A binder for this site had to cover greasy side chains while also accommodating the charged ones beside them, because burying a charge without a partner is costly. The target was a DNA polymerase beta domain protein region from Leptonema illini, and the binder a 94-residue minibinder.

Target sequence: MTNVIFHPPRHPADMAYREGIVKQLQLLLKDRVDQAYIFGSFTTEGFHGDSDLDLILICRTEEPFVERGRSFFDLFDLGIAIDLLVYTPEEWEQIKREKPVGFWKSAVATLRQIL

Starting binder: MSVSAFFKNRRLYRILENSGDPEKLAQKFKRFAEKRAPPSDPERIRELLEFIVRVMQEEGFSKEYIEKVLEALRRNHPYSKSAESLLERLRRRQ

The predicted pose of the binder on its target:
């Protein structure tokens, strides 16, 4: 009997699923935001079918911080739970200038710009 | 998706649906806020805590229960000042 370490391949449907979601986000968000980012488990091998998609949108807005997601109702038709954060460009620049701590430290490690 | 469905998919409302012990709910709110407001942004922290209290009031939580959640948050930097301010406002009767 030989000892063989078996490395099963990645599940192709998970990759195609995530690529499809990113493409849909790009289409829906085009010309509506200055930038868009995803982060967290969606961008890693830790993603599971019950995981939220963590999405950051950068755009100019007069809305109070807690109300900004209302303009993006259509994103929730994608069939994935979205945890949506909306910042102004000025707020985003302040976040980027600060040394990341706590939650933001781990978020930066997985951050991927999609627009 | 309807406006109502949008709000029910929000992370905050899912946290409230599983409410229980005020201390545990305060810890869930802490995790919610950490994702949205860095400790260096006290105005954002205040806005989030004000929003959380308004949503709890809309969902029919008692004043006493909300006070217990705020008391737990007051013990946790960086929420102490905002929670104290909200406790003072809540204790002044309308």
């Amino acid at each position: 009997m030989t000892n063989v370490i078996f490395h099963p391949p990645r599940h192709p449907a998970d990759m195609a699923y995530r690529e499809g979601i990113v493409k849909q986000l790009q289409l829906l968000l085009k010309d509506r935001v200055d930038q868009a980012y995803i982060f967290g488990s969606f961008t890693t091998e830790g993603f599971h079918g019950d995981s939220d998609l963590d999405l950051i949108l950068i755009c100019r807005t007069e809305e109070p911080f807690v109300e900004r997601g209302r303009s993006f109702f259509d994103l929730f038709d994608l069939g994935i739970a979205i945890d949506l954060l909306v910042y102004t460009p000025e707020e985003w620049e302040q976040i980027k200038r600060e040394k990341p701590v706590g939650f933001w430290k781990s978020a930066v490690a997985t951050l991927r710009q999609i627009l | 998706m309807s406006v109502s469905a949008f709000f029910k998919n929000r992370r905050l409302y899912r946290i409230l649906e599983n409410s229980g012990d005020p201390e545990k709910l305060a810890q869930k709110f802490k995790r919610f806020a950490e994702k949205r407001a860095p400790p260096s942004d006290p105005e954002r922290i205040r806005e989030l805590l004000e929003f959380i209290v308004r949503v709890m009031q809309e969902e029919g939580f008692s004043k006493e229960y909300i006070e217990k959640v705020l008391e737990a948050l007051r013990r946790n930097h960086p929420y102490s000042k905002s929670a104290e301010s909200l406790l003072e406002r809540l204790r002044r009767r309308q």

Every structure and effect described here came from computational prediction, not measurement. The target presented a hydrophobic surface of Phe65, Val66, Phe73, Phe76 and Leu85, alongside acidic Asp52, Asp54, Asp83 and Glu91. Each mutant was built on the running best, initially the starting binder, and its substitutions were kept only if it outranked that design.

The first mutant changed lysine 35 to isoleucine and glutamate 47 to leucine. Lys35, in the binder's third helix, formed salt bridges with target Asp54 and Asp83 and lay against Phe103; Glu47 grazed target Phe65 and Val66. With these substitutions, predicted affinity fell. No reliable pose emerged, perhaps because isoleucine could not pair with the aspartates.

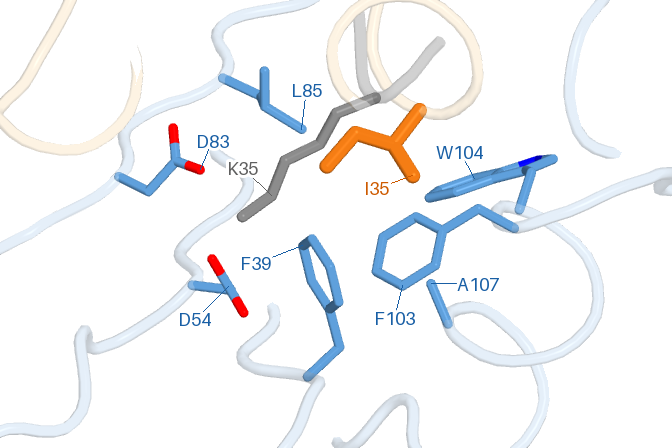
Lysine 35 to isoleucine near target Asp54, Asp83 and Phe103, with the old side chain gray, the new one orange and target residues blue. Throughout, dashed lines are the polar contacts of just the one model drawn; some don't hold up in repeat predictions, and the text doesn't count them.

Next came phenylalanine 6 to tyrosine and leucine 48 to glutamine. Phe6, in the first helix, rested on target Gly69, Arg70, Phe73 and Phe76, and Leu48 on target Phe65. In simulations, this mutant was predicted to bind less favorably than the running best. Its placement was uncertain, but both substitutions added polar groups at largely greasy contacts.

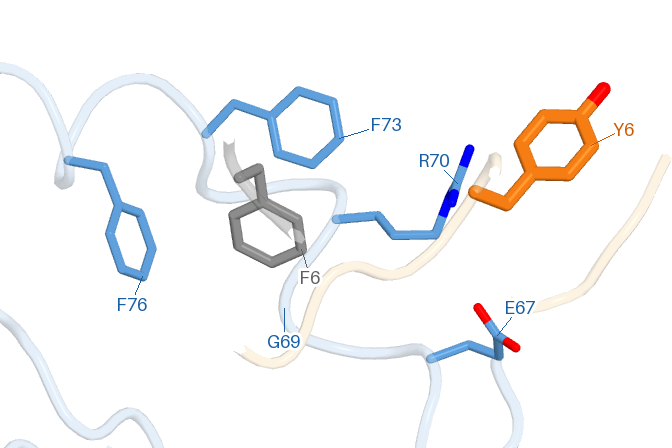
Phenylalanine 6 to tyrosine, overlaid on the earlier pose, with target Arg70, Phe73 and Phe76.

Arginine 11 to glutamine was paired with proline 39 to alanine. Arg11, in the second helix, formed a salt bridge with target Asp52, while Pro39 brushed target Val101. I'd call the pair a predicted loser for binding. The model found no dependable arrangement, and the missing positive charge was a plausible cause.

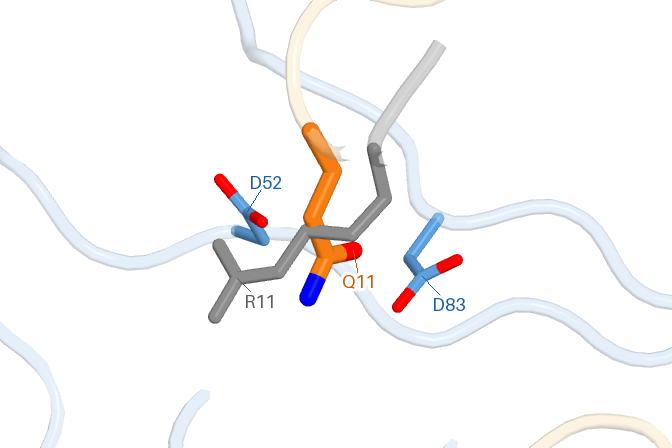
Arginine 11 to glutamine, with target Asp52 and Asp83.

Arginine 14 to leucine and lysine 35 to serine replaced another partner of target Asp52 and the partner of Asp54 and Asp83. Following these substitutions, modelled binding was much weaker. The pose was unresolved; stripping positive charge from opposite the acidic cluster probably hurt.

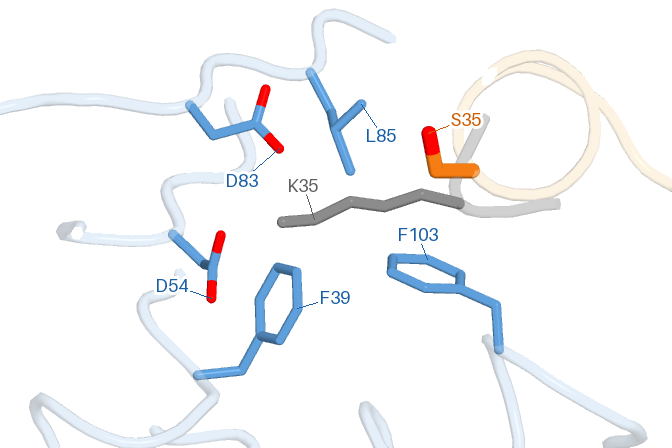
Lysine 35 to serine, with target Asp54, Asp83 and Phe103.

Lysine 35 to isoleucine returned, with glutamate 47 to asparagine and leucine 48 to phenylalanine. The lysine paired with target aspartates, and the other residues, in the fourth helix, bordered target Phe65. Against the running best, this mutant lost heavily on predicted binding. Without a trustworthy pose, the lysine's removal was again a suspect, though its companions could have contributed.

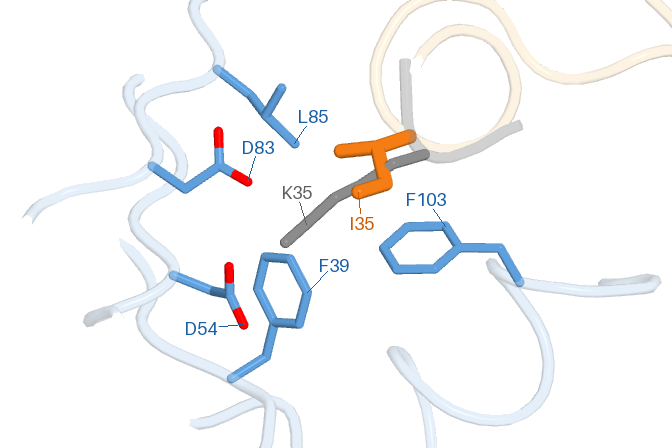
Lysine 35 to isoleucine, overlaid on the earlier pose, with target Asp54, Asp83 and Phe103.

Another mutant carried arginine 36 to aspartate and arginine 54 to histidine. Arg36 lay across target Phe65 and Leu85 and paired with Asp83; Arg54 skimmed target Val66. The complex was predicted to form far less readily. No clear pose resulted, but an aspartate here would be expected to repel target Asp83 and cover little hydrophobic surface.

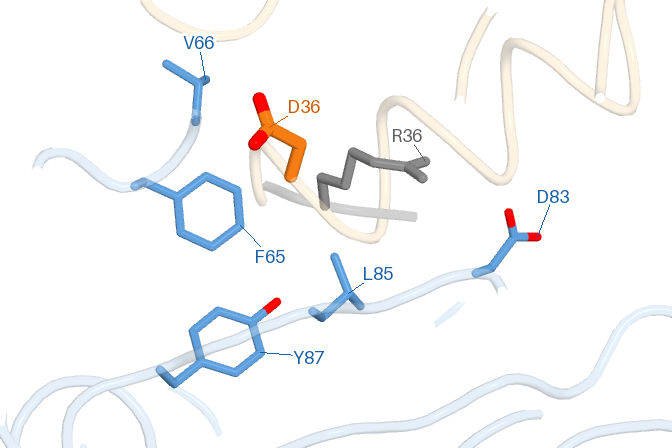
Arginine 36 to aspartate, with target Phe65, Asp83 and Leu85.

Phenylalanine 7 to arginine and arginine 11 to lysine altered a marginal contact with target Arg70 and a salt bridge to target Asp52. When both went into the binder, predicted affinity rose, making this the running best. Lys11 kept the bridge and also leaned on target Asp83, while Arg7 made no lasting contact. Lysine may have fitted the acidic cluster better, although neither substitution was tested alone.

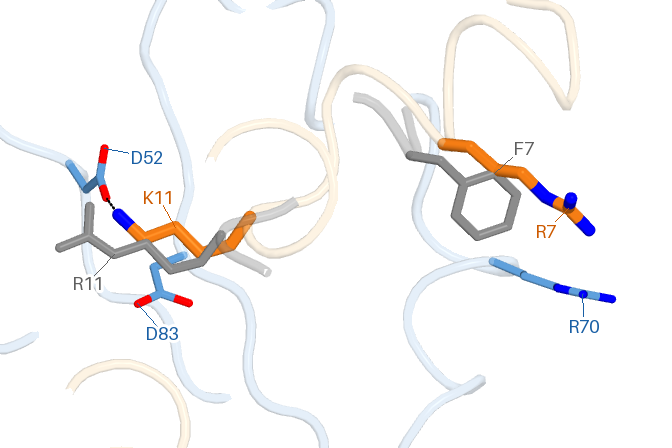
Arginine 11 to lysine and phenylalanine 7 to arginine, with target Asp52, Arg70 and Asp83.

Glutamate 34 to asparagine came with arginine 44 to asparagine. Glu34 grazed target Phe103 and Trp104; Arg44, in the fourth helix, covered target Phe65 and paired with Glu91. In simulations, computed binding was far less favorable. The pose was uncertain, and short, polar Asn44 probably supplied neither of arginine's interactions.

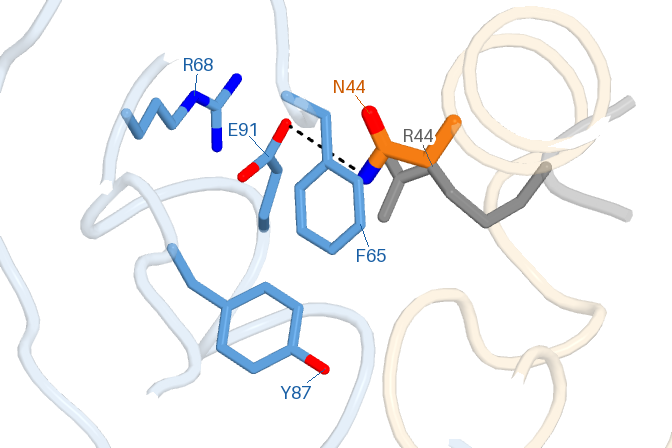
Arginine 44 to asparagine, with target Phe65, Tyr87 and Glu91.

Arginine 10 to aspartate and arginine 14 to valine replaced a loop residue then just reaching target Val66 and a partner of target Asp52. I'd call this a heavy predicted loser. No credible complex emerged, possibly because the binder had become more negative near an acidic surface.

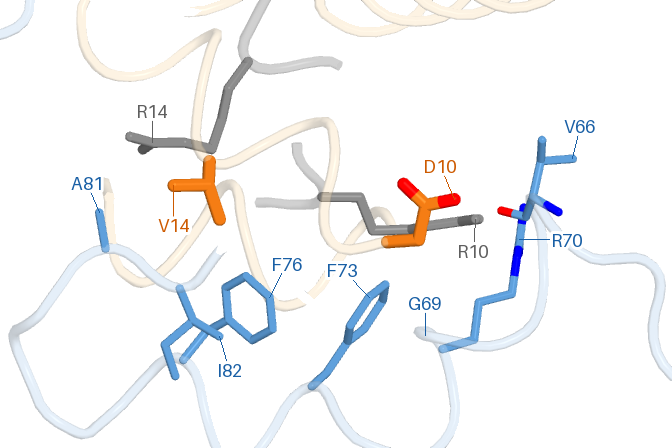
Arginine 10 to aspartate and arginine 14 to valine, with target Val66, Arg70, Phe73 and Phe76.

Glutamate 34 to aspartate and lysine 35 to aspartate changed neighbors near target Phe103, including the partner of Asp54 and Asp83. Afterward, the binder was predicted to bind more weakly. The pose shifted: Asp34 made no stable contact, and Asp35 touched target Phe103 and formed a backbone hydrogen bond to Trp104, but the lysine's bridges were gone. Binder Lys11 also lost target Asp52, and Arg36 and Arg44 left target Phe65. Charge repulsion may have driven the movement.

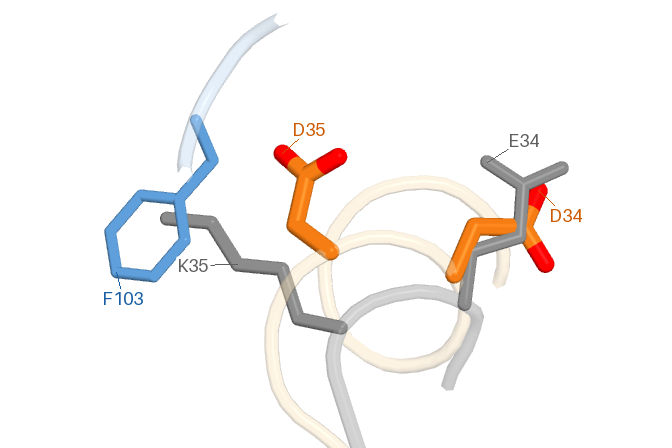
Lysine 35 to aspartate and glutamate 34 to aspartate, with the old binder overlaid on the new pose beside target Phe103.

Arginine 44 to methionine and glutamate 47 to methionine replaced the partner of target Phe65 and Glu91 and a residue skimming Phe65 and Val66. Against the running best, the mutant lost on predicted binding. Met44 touched both of arginine's partners without a salt bridge, Met47 stayed peripheral, and binder Leu48 left target Phe65. A new hydrogen bond from binder Ser40 to target Glu98 apparently did not compensate.

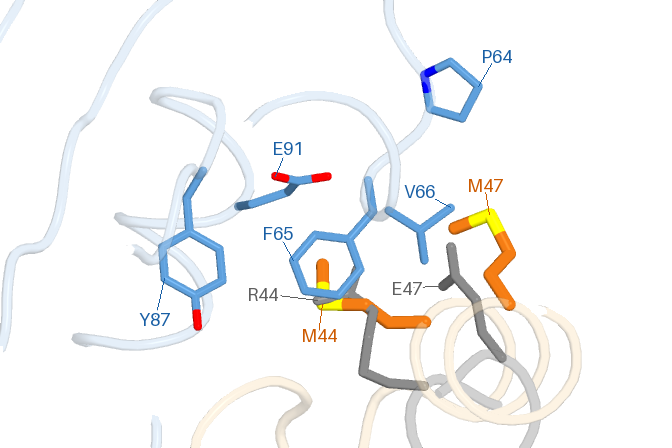
Arginine 44 and glutamate 47 to methionine, with target Phe65, Val66 and Glu91.

Phenylalanine 6 to isoleucine and arginine 44 to glutamine altered contacts with target Phe73 and Phe76, and with Phe65 and Glu91, respectively. The modelled complex formed far less readily. Its geometry was unreliable; losing an aromatic ring or placing a neutral amide beside target Phe65 could have been responsible.

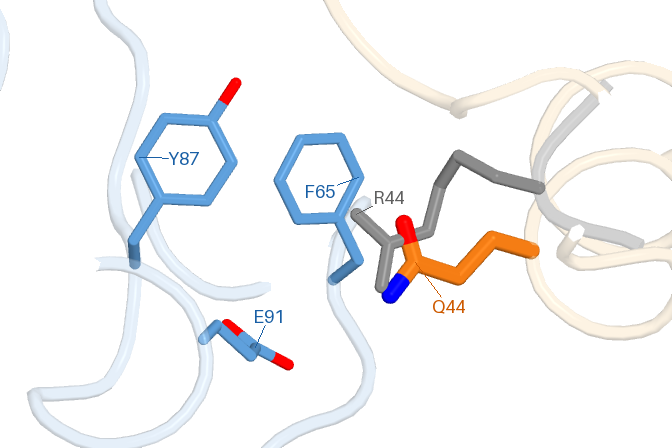
Arginine 44 to glutamine, with target Phe65, Tyr87 and Glu91.

Arginine 14 to histidine, lysine 35 to arginine and arginine 54 to tyrosine replaced residues paired, in order, with target Asp52, with Asp54 and Asp83, and by then with Glu67. With these in place, predicted affinity fell sharply, and no firm pose was found. Arg35 preserved the charge, so its bulk or the lost charges elsewhere might have mattered.

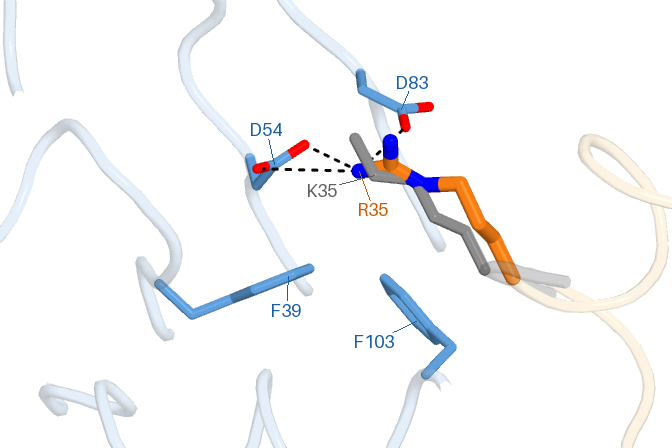
Lysine 35 to arginine, with target Asp54, Asp83 and Phe103.

Glutamate 34 to arginine, proline 38 to alanine and leucine 48 to tyrosine were combined. Glu34 brushed target Phe103 and Trp104, Pro38 had no persistent contact, and Leu48 met target Phe65. In simulations, the mutant was predicted to bind far less favorably. It could not be placed reliably, leaving crowding by tyrosine or a loosened loop as conjectures.

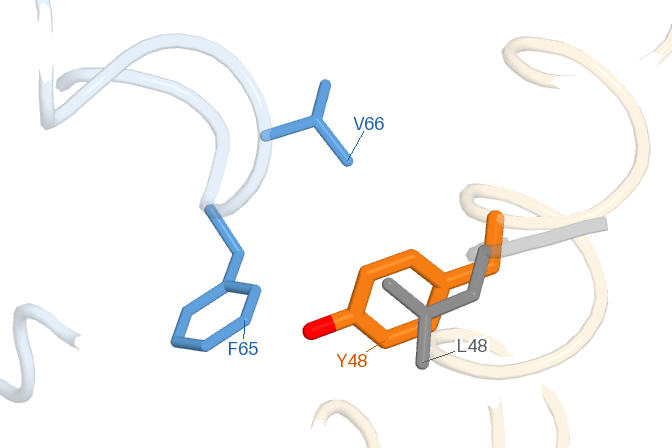
Leucine 48 to tyrosine, with target Phe65 and Val66.

Asparagine 9 to serine and leucine 86 to valine changed a residue against target Phe76 and a sixth-helix residue without steady target contact. I'd call the pair a predicted winner, and it became the running best. Ser9 still touched target Phe76, Val86 stayed uninvolved, and binder Ser40 gained a hydrogen bond to target Glu98. These contacts did not clearly explain the gain.

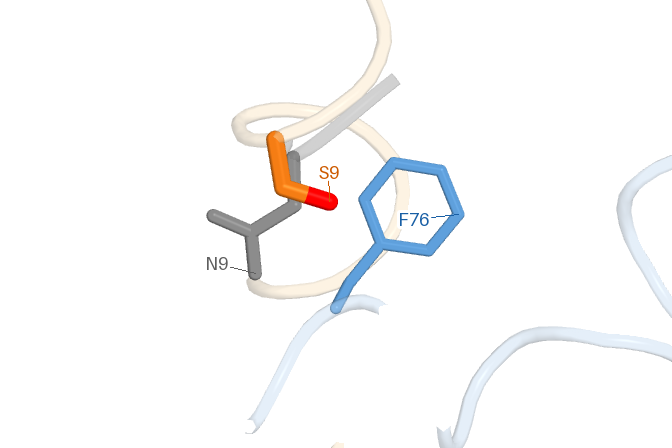
Asparagine 9 to serine, with target Phe76.

Aspartate 41 to asparagine, arginine 44 to isoleucine and glutamate 47 to asparagine came next. Asp41 made no steady contact; Arg44 covered target Phe65 and paired with Glu91, but sat near the like-charged Arg68; Glu47 grazed target Pro64, Phe65 and Val66. Following these substitutions, modelled binding was stronger, and they were carried forward. Asn41 brushed target Glu91, Ile44 nestled against Phe65 and Tyr87, and Asn47 hydrogen-bonded to the backbone of Phe65 and Val66. The pose shifted, bringing binder Ala5 onto target Gly69 and Phe76 and moving Phe6 off Phe73. Hydrophobic contact, backbone bonding and relieved repulsion may together have outweighed the lost bridge.

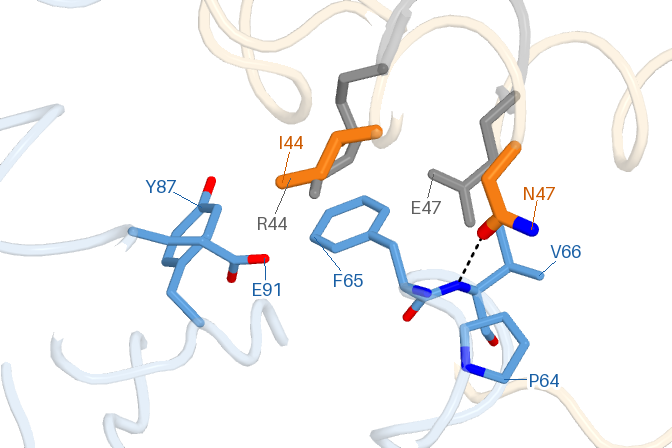
Arginine 44 to isoleucine and glutamate 47 to asparagine, with target Phe65, Val66 and Tyr87.

Alanine 5 to leucine was joined by glutamate 17 to valine and glutamate 34 to alanine. Ala5 sat against target Gly69, Phe76 and Leu84, Glu17 had no stable contact, and Glu34 skimmed target Phe103. Against the running best, this mutant lost heavily on computed binding. Leu5 and Val17 made no lasting contact, and Ala34 remained marginal. Binder Phe6 left target Leu85, and Lys8 left target Phe73 and Phe76, suggesting that leucine was too large and displaced the first helix.

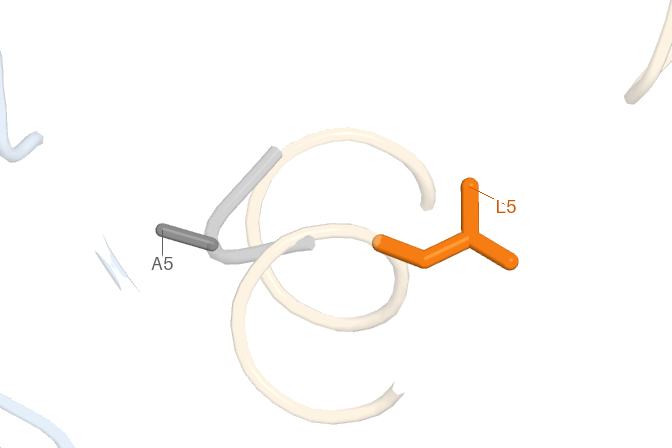
Alanine 5 to leucine, with the old binder overlaid on the new pose and no target residue close enough to draw.

The best design overall therefore carried Arg7, Ser9, Lys11, Asn41, Ile44, Asn47 and Val86. Its interface was confidently modelled, and its predicted binding far surpassed that of the starting binder.

Final binder: MSVSAFRKSRKLYRILENSGDPEKLAQKFKRFAEKRAPPSNPEIIRNLLEFIVRVMQEEGFSKEYIEKVLEALRRNHPYSKSAESVLERLRRRQ

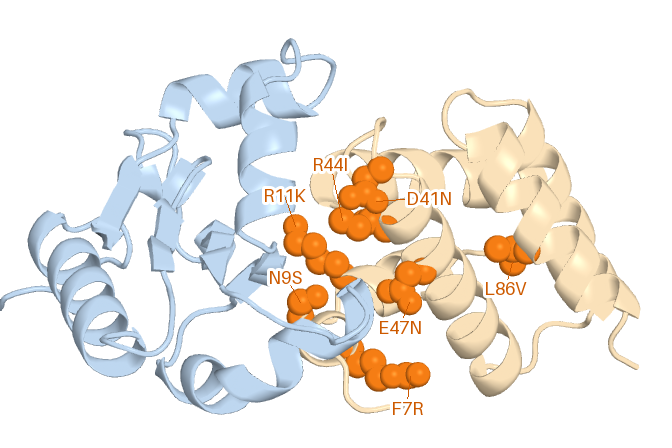
The final complex, with the target pale blue, the binder pale orange and side chains differing from the start as orange spheres.

The predictions favored positive binder residues opposite the target's aspartates: Lys11 at Asp52, Lys35 at Asp54 and Asp83, and Arg36 at Asp83. Over the target's hydrophobic surface, they favored a small Ala5 beside Gly69, aromatic Phe6 against Phe65, Val66 and Leu85, branched Ile44 against Phe65 and Tyr87, and Phe51 on Val66. Short polar side chains completed the interface, with binder Asn47 bonding to the target backbone and Ser40 to target Glu98. The predictions disfavored removing or reversing positive charge near the aspartates, neutral amides at binder position 44, added bulk at 5, and replacing Arg14 or Leu48. Because substitutions always came in groups, each single-position preference remained an inference.